Mutating a nanobody against an ArnR1-like winged helix-turn-helix protein

The target, an ArnR1-like winged helix-turn-helix domain-containing protein from a Candidatus Bathyarchaeota archaeon: MAVNKSSGNSHRGRLDIISDILEASRRKVRKTQLMYRCNLSFKQVEHYLGFLLERKLLCHVDGDPCTFKITSKGERFLQAYKSLLRLMG

The starting nanobody (VHH), numbered sequentially along the chain: QVQLQESGGGLVQAGGSLRLSCAASGRTSSLFAMGWFRQAPGKEREFVAAVLLETGRTYYADSVKGRFTISRDNAKNTVFLQMNSLKPEDTAVYYCAGRELSISIDDIIARFYWGKGTQVTVSS

The predicted pose of the binder on its target:
Amino acid sequence: MAVNKSSGNSHRGRLDIISDILEASRRKVRKTQLMYRCNLSFKQVEHYLGFLLERKLLCHVDGDPCTFKITSKGERFLQAYKSLLRLMG
Amino acid sequence: QVQLQESGGGLVQAGGSLRLSCAASGRTSSLFAMGWFRQAPGKEREFVAAVLLETGRTYYADSVKGRFTISRDNAKNTVFLQMNSLKPEDTAVYYCAGRELSISIDDIIARFYWGKGTQVTVSS
Repeated sequence: MAVNKSSGNSHRGRLDIISDILEASRRKVRKTQLMYRCNLSFKQVEHYLGFLLERKLLCHVDGDPCTFKITSKGERFLQAYKSLLRLMG
Repeated sequence: QVQLQESGGGLVQAGGSLRLSCAASGRTSSLFAMGWFRQAPGKEREFVAAVLLETGRTYYADSVKGRFTISRDNAKNTVFLQMNSLKPEDTAVYYCAGRELSISIDDIIARFYWGKGTQVTVSS
């Protein structure tokens, strides 16, 4: 019946962090906003942004290298991740 | 590909305990979760328990909460289901499941992998 989500940001796995970043980027978002909203260090945000841009889950907007938004591929990841988690309970 | 191998099933009296194991082999690095489902005769397969391999976060069906415990080994390629206070209604084939989610340059890959199942029979 109930699935207990026991973790806050300090116990997140890589896919949880990716999910948080992509959710926060449904509207265009700046790097520093991602750090605050997703509880990420500078090193973490640089790592995940690099990965997400390379894999095209996230893109730059407005010709600005510091502003980001989720792509359609990123939306497909969120749908897949949520679907797999739902099957656990 | 990922292969899952269960062990530890058998016959046990009500109130007893069993410990199931599931070993994953092959391309296991893309698995983010492993767990257990069960299917009794004439019923649909139902979720029992799961663990996220990176974080150790666990999930349980209400019907087993407090009696069953899922855990994983240090290498994160084997999971265990400790089943205590067993009841006749726990009788089922127990299937190990693995959940892949990977992000390639071209696509998102989301898959389930299933073991062959192991019979657990709880007699009164």

The site is a largely hydrophobic, helical surface. The binder's CDR3 covers target Phe51, Leu57, Phe77, Tyr81, Leu84 and Leu87, and hydrogen-bonds through its backbone to target Arg55 and Lys73. CDR1 reaches target Leu15, while CDR2 and the framework gather around target Met88 and the N-terminal stretch. All structures and binding outcomes here are computed, with no measured affinities behind them. Each variant is compared with the best design so far, the parent sequence.

1. L101F + I103L is predicted to destabilize the complex. In CDR3, Phe101 keeps leucine's contacts with target Phe77, Tyr81 and Leu84 and adds Leu15 and Ala80. Leu103 stays on target Phe51, Leu57 and Phe77 but loses both the packing and the backbone hydrogen bond with Arg55. That loss may outweigh the wider coverage, though either mutation could be responsible.

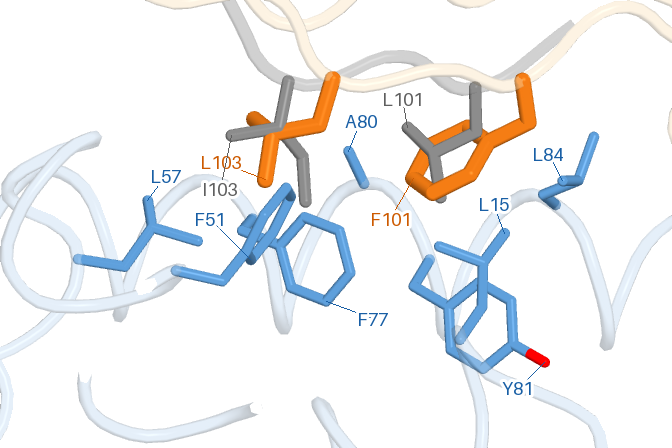
L101F + I103L, with old side chains in gray, new ones in orange, and target residues including Phe51, Phe77 and Tyr81 in blue. Each close-up shows one of several predicted models, with close polar atoms joined by dashes; a bond that most other predictions lack is treated as absent in the text.

2. For the L101H + D107S variant, we'd expect binding to be far weaker than the parent's. No reliable docked arrangement emerges. Binder Asp107 only grazes target Lys73 and Arg76, whereas Leu101 lies against hydrophobic side chains. I suspect the polar histidine, but the two CDR3 changes can't be separated.

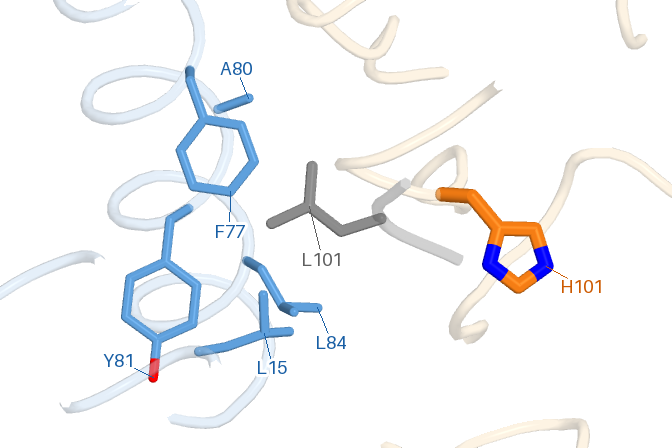
L101H beside target Leu15, Phe77, Tyr81 and Leu84.

3. I'd call T55Y + I103W a heavy loser for predicted binding. The nanobody no longer settles convincingly on the target. Its CDR2 Thr55 only skims target His11, Arg12 and Gly13, while Ile103 fits among Phe51, Leu57 and Phe77. Tryptophan may be too large there, though the tyrosine could also interfere.

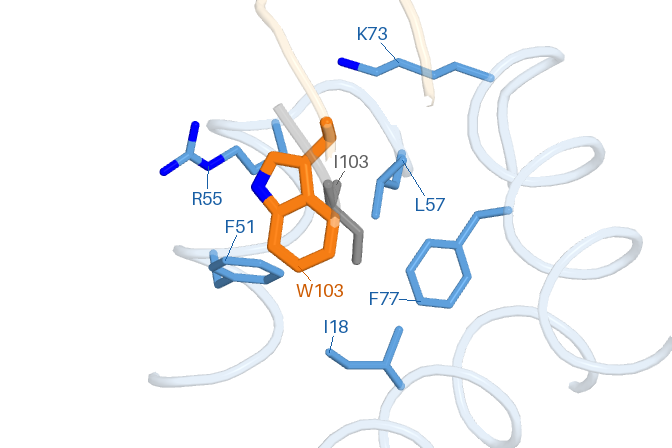
I103W among target Phe51, Arg55, Leu57 and Phe77.

4. Think of L52E + I105L as an upgrade to predicted binding. In CDR3, Leu105 retains the packing on target Arg55 and the backbone hydrogen bond to Lys73, and adds target Glu54. In CDR2, Glu52 gives up target Met88 and sits near the like charge of Asp16, which hardly looks helpful. Elsewhere, binder Phe32 gains target Leu85 and binder Ile103 gains target Ile18. Broader packing may explain the gain, but neither mutation can take sole credit. Both enter the parent sequence.

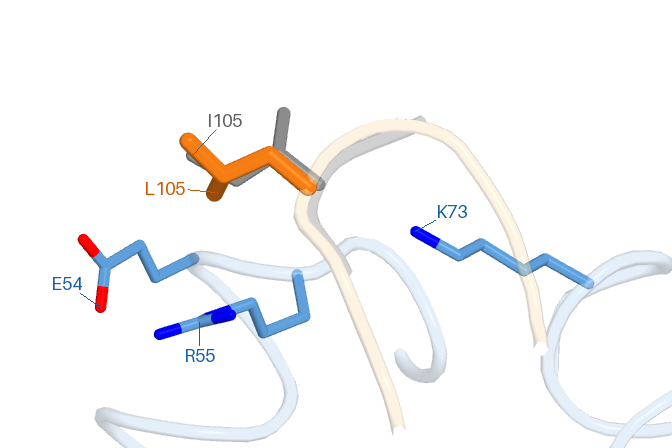
I105L next to target Glu54, Arg55 and Lys73.

5. L101G is predicted to destabilize the complex severely. Glycine removes the side chain that covers target Leu15, Phe77, Tyr81 and Leu84, and no dependable binding mode remains. This single mutation suggests that binder Leu101 is an anchor, although glycine may also loosen CDR3.

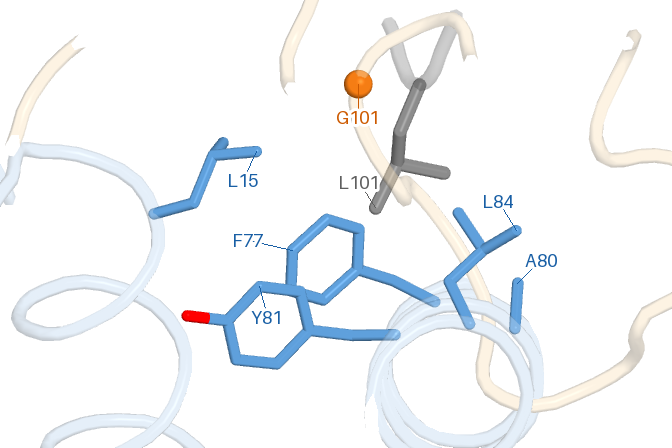
L101G laid onto the earlier design's pose, with target Leu15, Phe77, Tyr81 and Leu84.

6. With T55D, we'd expect much weaker binding than the parent's. Binder Thr55 rests on target His11; the aspartate meets Arg12 instead and comes close to Asp16. Binder Glu52 is no longer near Asp16, and binder Phe32 and Tyr59 lose target Leu85 and Met88, respectively. Repulsion from another acid in CDR2 plausibly disturbs the neighboring packing.

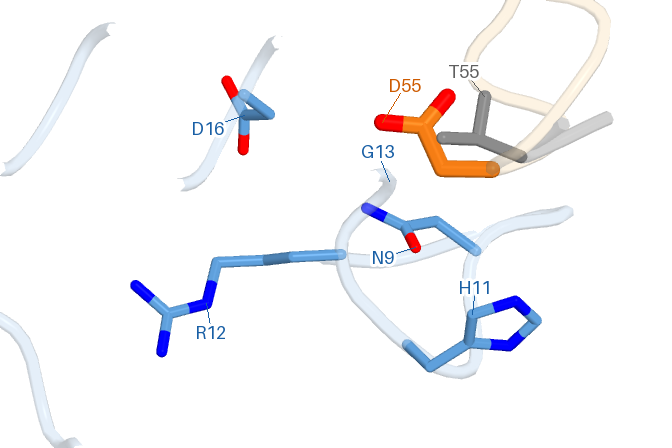
T55D near target His11, Arg12, Gly13 and Asp16.

7. I'd call Y59L a loser for predicted binding. In CDR2, Tyr59 lies against target Met88, but leucine merely brushes Arg86. The nanobody shifts, breaking the salt bridge from binder Glu54 to target Arg14 and separating binder Ile103 from target Ile18. The cost may come from this wider rearrangement.

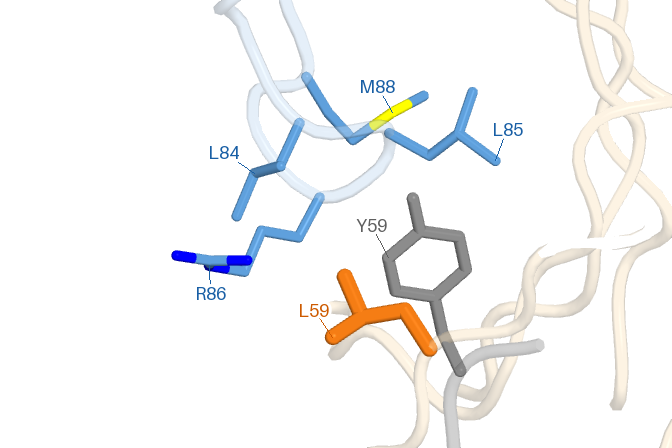
Y59L with target Leu84, Leu85, Arg86 and Met88.

8. Think of I108T as a major downgrade to predicted binding. In CDR3, Ile108 packs against target Lys73 and Phe77; with threonine, the complex has no trustworthy placement. Both residues are beta-branched, so the likely problem is a hydroxyl where the target offers a ring and lysine's aliphatic stem.

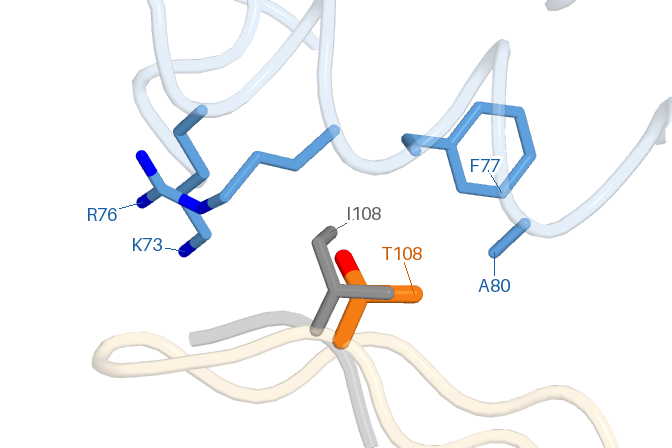
I108T beside target Lys73, Arg76, Phe77 and Ala80.

9. R99F is predicted to stabilize the complex. In CDR3, Arg99 packs on target Leu84 and Met88 and hydrogen-bonds to the Leu84 backbone. Phenylalanine forfeits that bond but keeps both packing partners. A neutral ring probably suits this greasy patch better than a charge that is costly to desolvate. Phe99 joins the parent sequence.

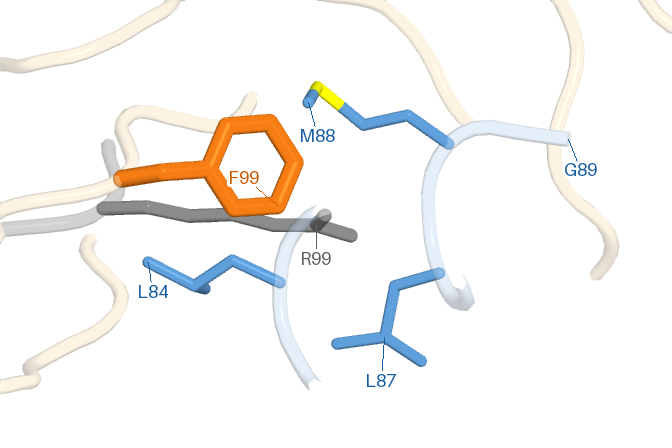
R99F with target Leu84, Leu87, Met88 and Gly89.

10. For the S29D variant, we'd expect binding on par with the parent's. Neither serine nor aspartate at this CDR1 position makes a lasting contact, so the new charge presumably faces solvent. The parent keeps Ser29.

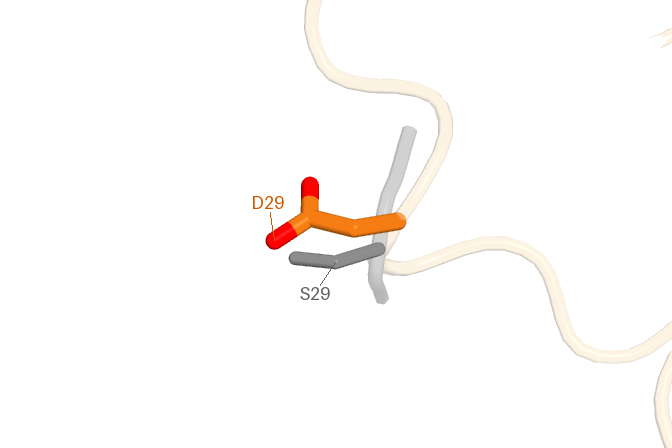
S29D, with no target residue close enough to draw.

11. I'd call Y59M a loser for predicted binding. Methionine preserves tyrosine's packing on target Met88, and binder Ala33 now touches that residue too. As with Y59L, binder Ile103 loses target Ile18, but the local contacts offer no clear explanation.

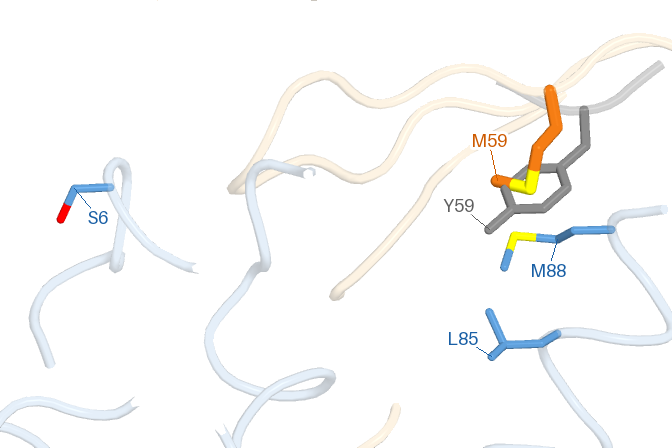
Y59M near target Ser6, Leu85 and Met88.

12. Think of F112V as an upgrade to predicted binding. In CDR3, Phe112 packs on target Leu84 and Leu87, which valine scarcely reaches. However, binder Phe99 gains target Leu87, Ala33 gains target Met88, and Tyr59 gains target Lys5, while the contacts with target Leu85 and Ile18 disappear. Removing one ring may let Phe99 and its neighbors settle more comfortably. Val112 is carried forward.

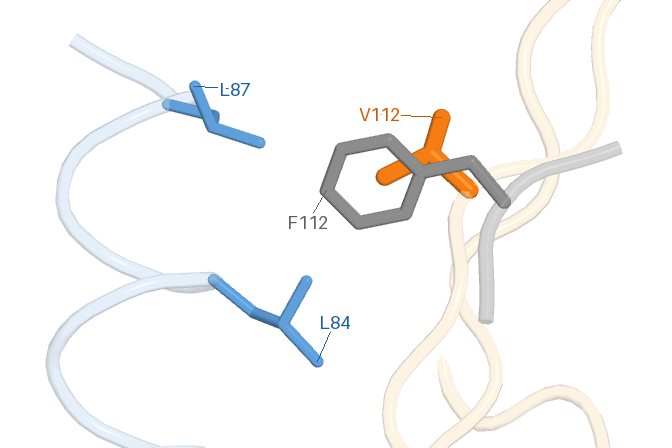
F112V opposite target Leu84 and Leu87.

13. E100A is predicted to leave the complex about as stable as before. Glutamate and alanine alike only graze target Leu84, which exchanges a contact with binder Leu101 for one with binder Ala110. This CDR3 side chain seems to contribute little, and the parent keeps Glu100.

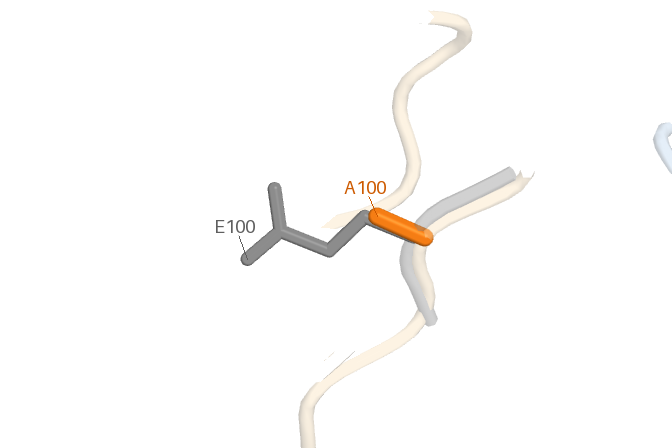
E100A, with no target residue within drawing range.

14. For the T55V + L101F variant, we'd expect weaker binding than the parent's. Binder Val55, like threonine, only skims the target loop around Arg12. Phe101 again adds target Leu15 and Ala80, but binder Ala33 loses target Met88 and binder Glu54 loses target Gly13. Both variants containing Phe101 fare worse, hinting that the ring is too bulky, though it is never tested alone.

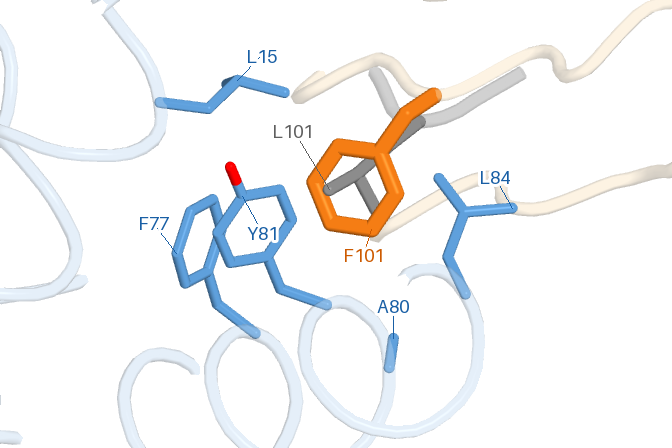
L101F against target Leu15, Phe77, Ala80, Tyr81 and Leu84.

15. I'd call F32Q a loser for predicted binding. In CDR1, Phe32 spans target Leu15, Tyr81, Leu84 and Met88, whereas glutamine retains only Leu15. A flexible polar amide is probably a poor substitute for a ring on this hydrophobic surface.

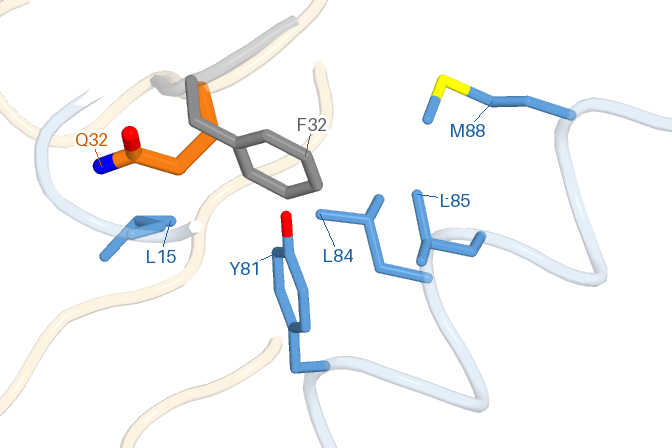
F32Q among target Leu15, Tyr81, Leu84 and Met88.

16. Think of Y59K as neutral for predicted binding. Lysine loses tyrosine's contact with target Lys5, but still packs on Met88 and adds a hydrogen bond to its backbone. The exchanges may simply balance, and the parent keeps Tyr59.

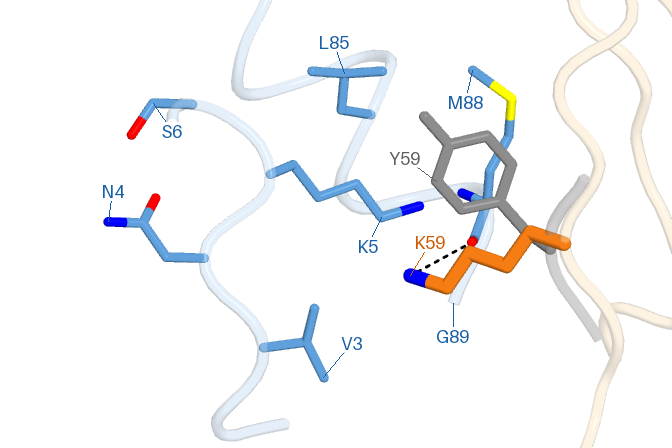
Y59K near target Lys5, Ser6, Met88 and Gly89.

17. E52R + I108V is predicted to leave the complex's stability essentially unchanged. Binder Arg52 replaces a like-charge encounter with a salt bridge to target Asp16, and hydrogen-bonds to target Tyr81. But binder Arg57 loses its own bridge to Asp16, so one arginine seems to replace another. Val108 keeps target Lys73 and Phe77, consistent with threonine's polarity being the earlier problem. The two effects could offset, and neither mutation is retained.

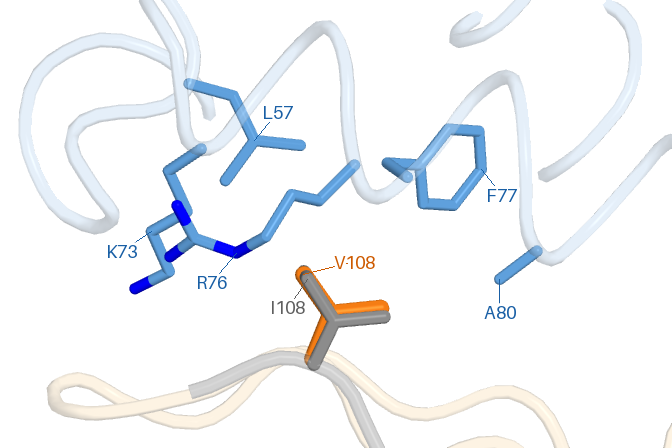
I108V with target Leu57, Lys73, Arg76 and Phe77.

18. With Y59E, we'd expect binding comparable to the parent's. Glutamate loses target Lys5 and hardly reaches Met88, so this side chain's packing appears dispensable here. Either charge is tolerated while leucine and methionine fare worse, perhaps reflecting an exposed position, though those two were tried in earlier parents. Tyr59 stays.

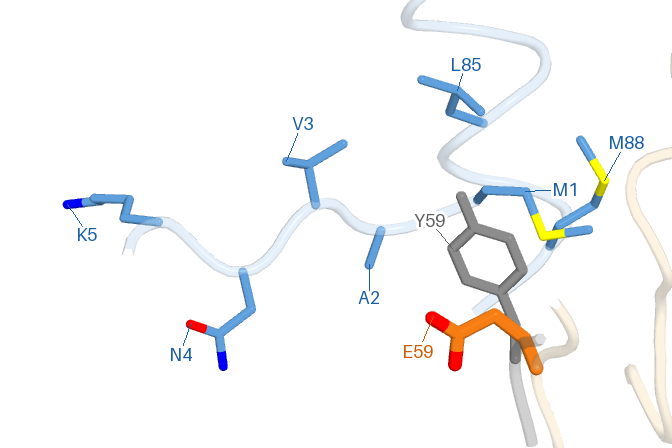
Y59E near target Val3, Lys5, Leu85 and Met88.

19. I'd call L105K neutral for predicted binding. Lysine gives up leucine's packing on target Glu54 and Arg55 but keeps the backbone hydrogen bond to Lys73. Meanwhile, binder Ile108 gains target Arg76 and binder Ala110 gains target Leu84. Those contacts may compensate, or the backbone may matter more here than the side chain. The parent keeps Leu105.

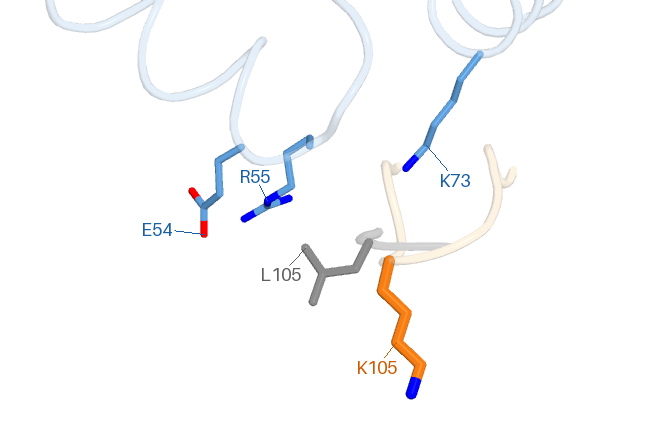
L105K beside target Glu54, Arg55 and Lys73.

The best design is variant 12, carrying L52E + R99F + I105L + F112V, with a confidently modelled interface and far better predicted binding than the start: QVQLQESGGGLVQAGGSLRLSCAASGRTSSLFAMGWFRQAPGKEREFVAAVELETGRTYYADSVKGRFTISRDNAKNTVFLQMNSLKPEDTAVYYCAGFELSISLDDIIARVYWGKGTQVTVSS

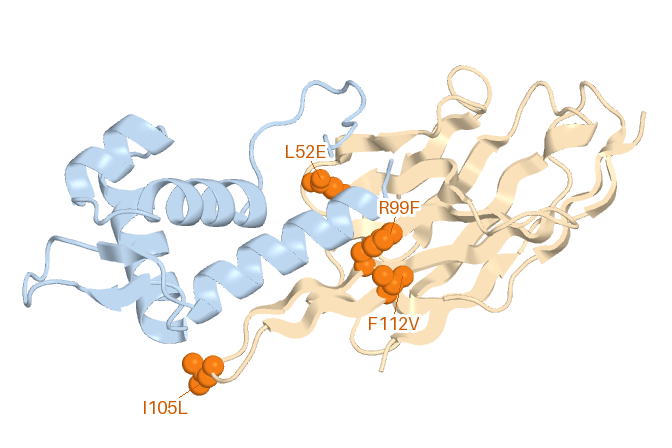
The whole final complex, with the target in pale blue, the binder in pale orange, and side chains that differ from the start as orange spheres.

For this target, the predictions favor well-fitted hydrophobic side chains over the surface running from its Phe51 and Phe77 to Leu84 and Met88. On the binder, that means aromatic rings at 32 and 99, leucine at 101, isoleucine at 103, and isoleucine or perhaps valine at 108. With Phe99 present, valine is preferred to phenylalanine at 112. The backbone of binder residues 103 to 105 should stay placed to hydrogen-bond with target Arg55 and Lys73. Binder positions 29, 100 and 105 look more forgiving, and 59 accepts tyrosine, lysine or glutamate.

The predictions argue against glycine at binder position 101, polar replacements at 32 and 108, aspartate at 55 near target Asp16, and leucine or methionine at 59. Larger rings at 101 and 103 are suspect too, although they appear only in paired mutations. An added contact or salt bridge does not by itself improve predicted binding; what seems to count is how well the hydrophobic residues fit together.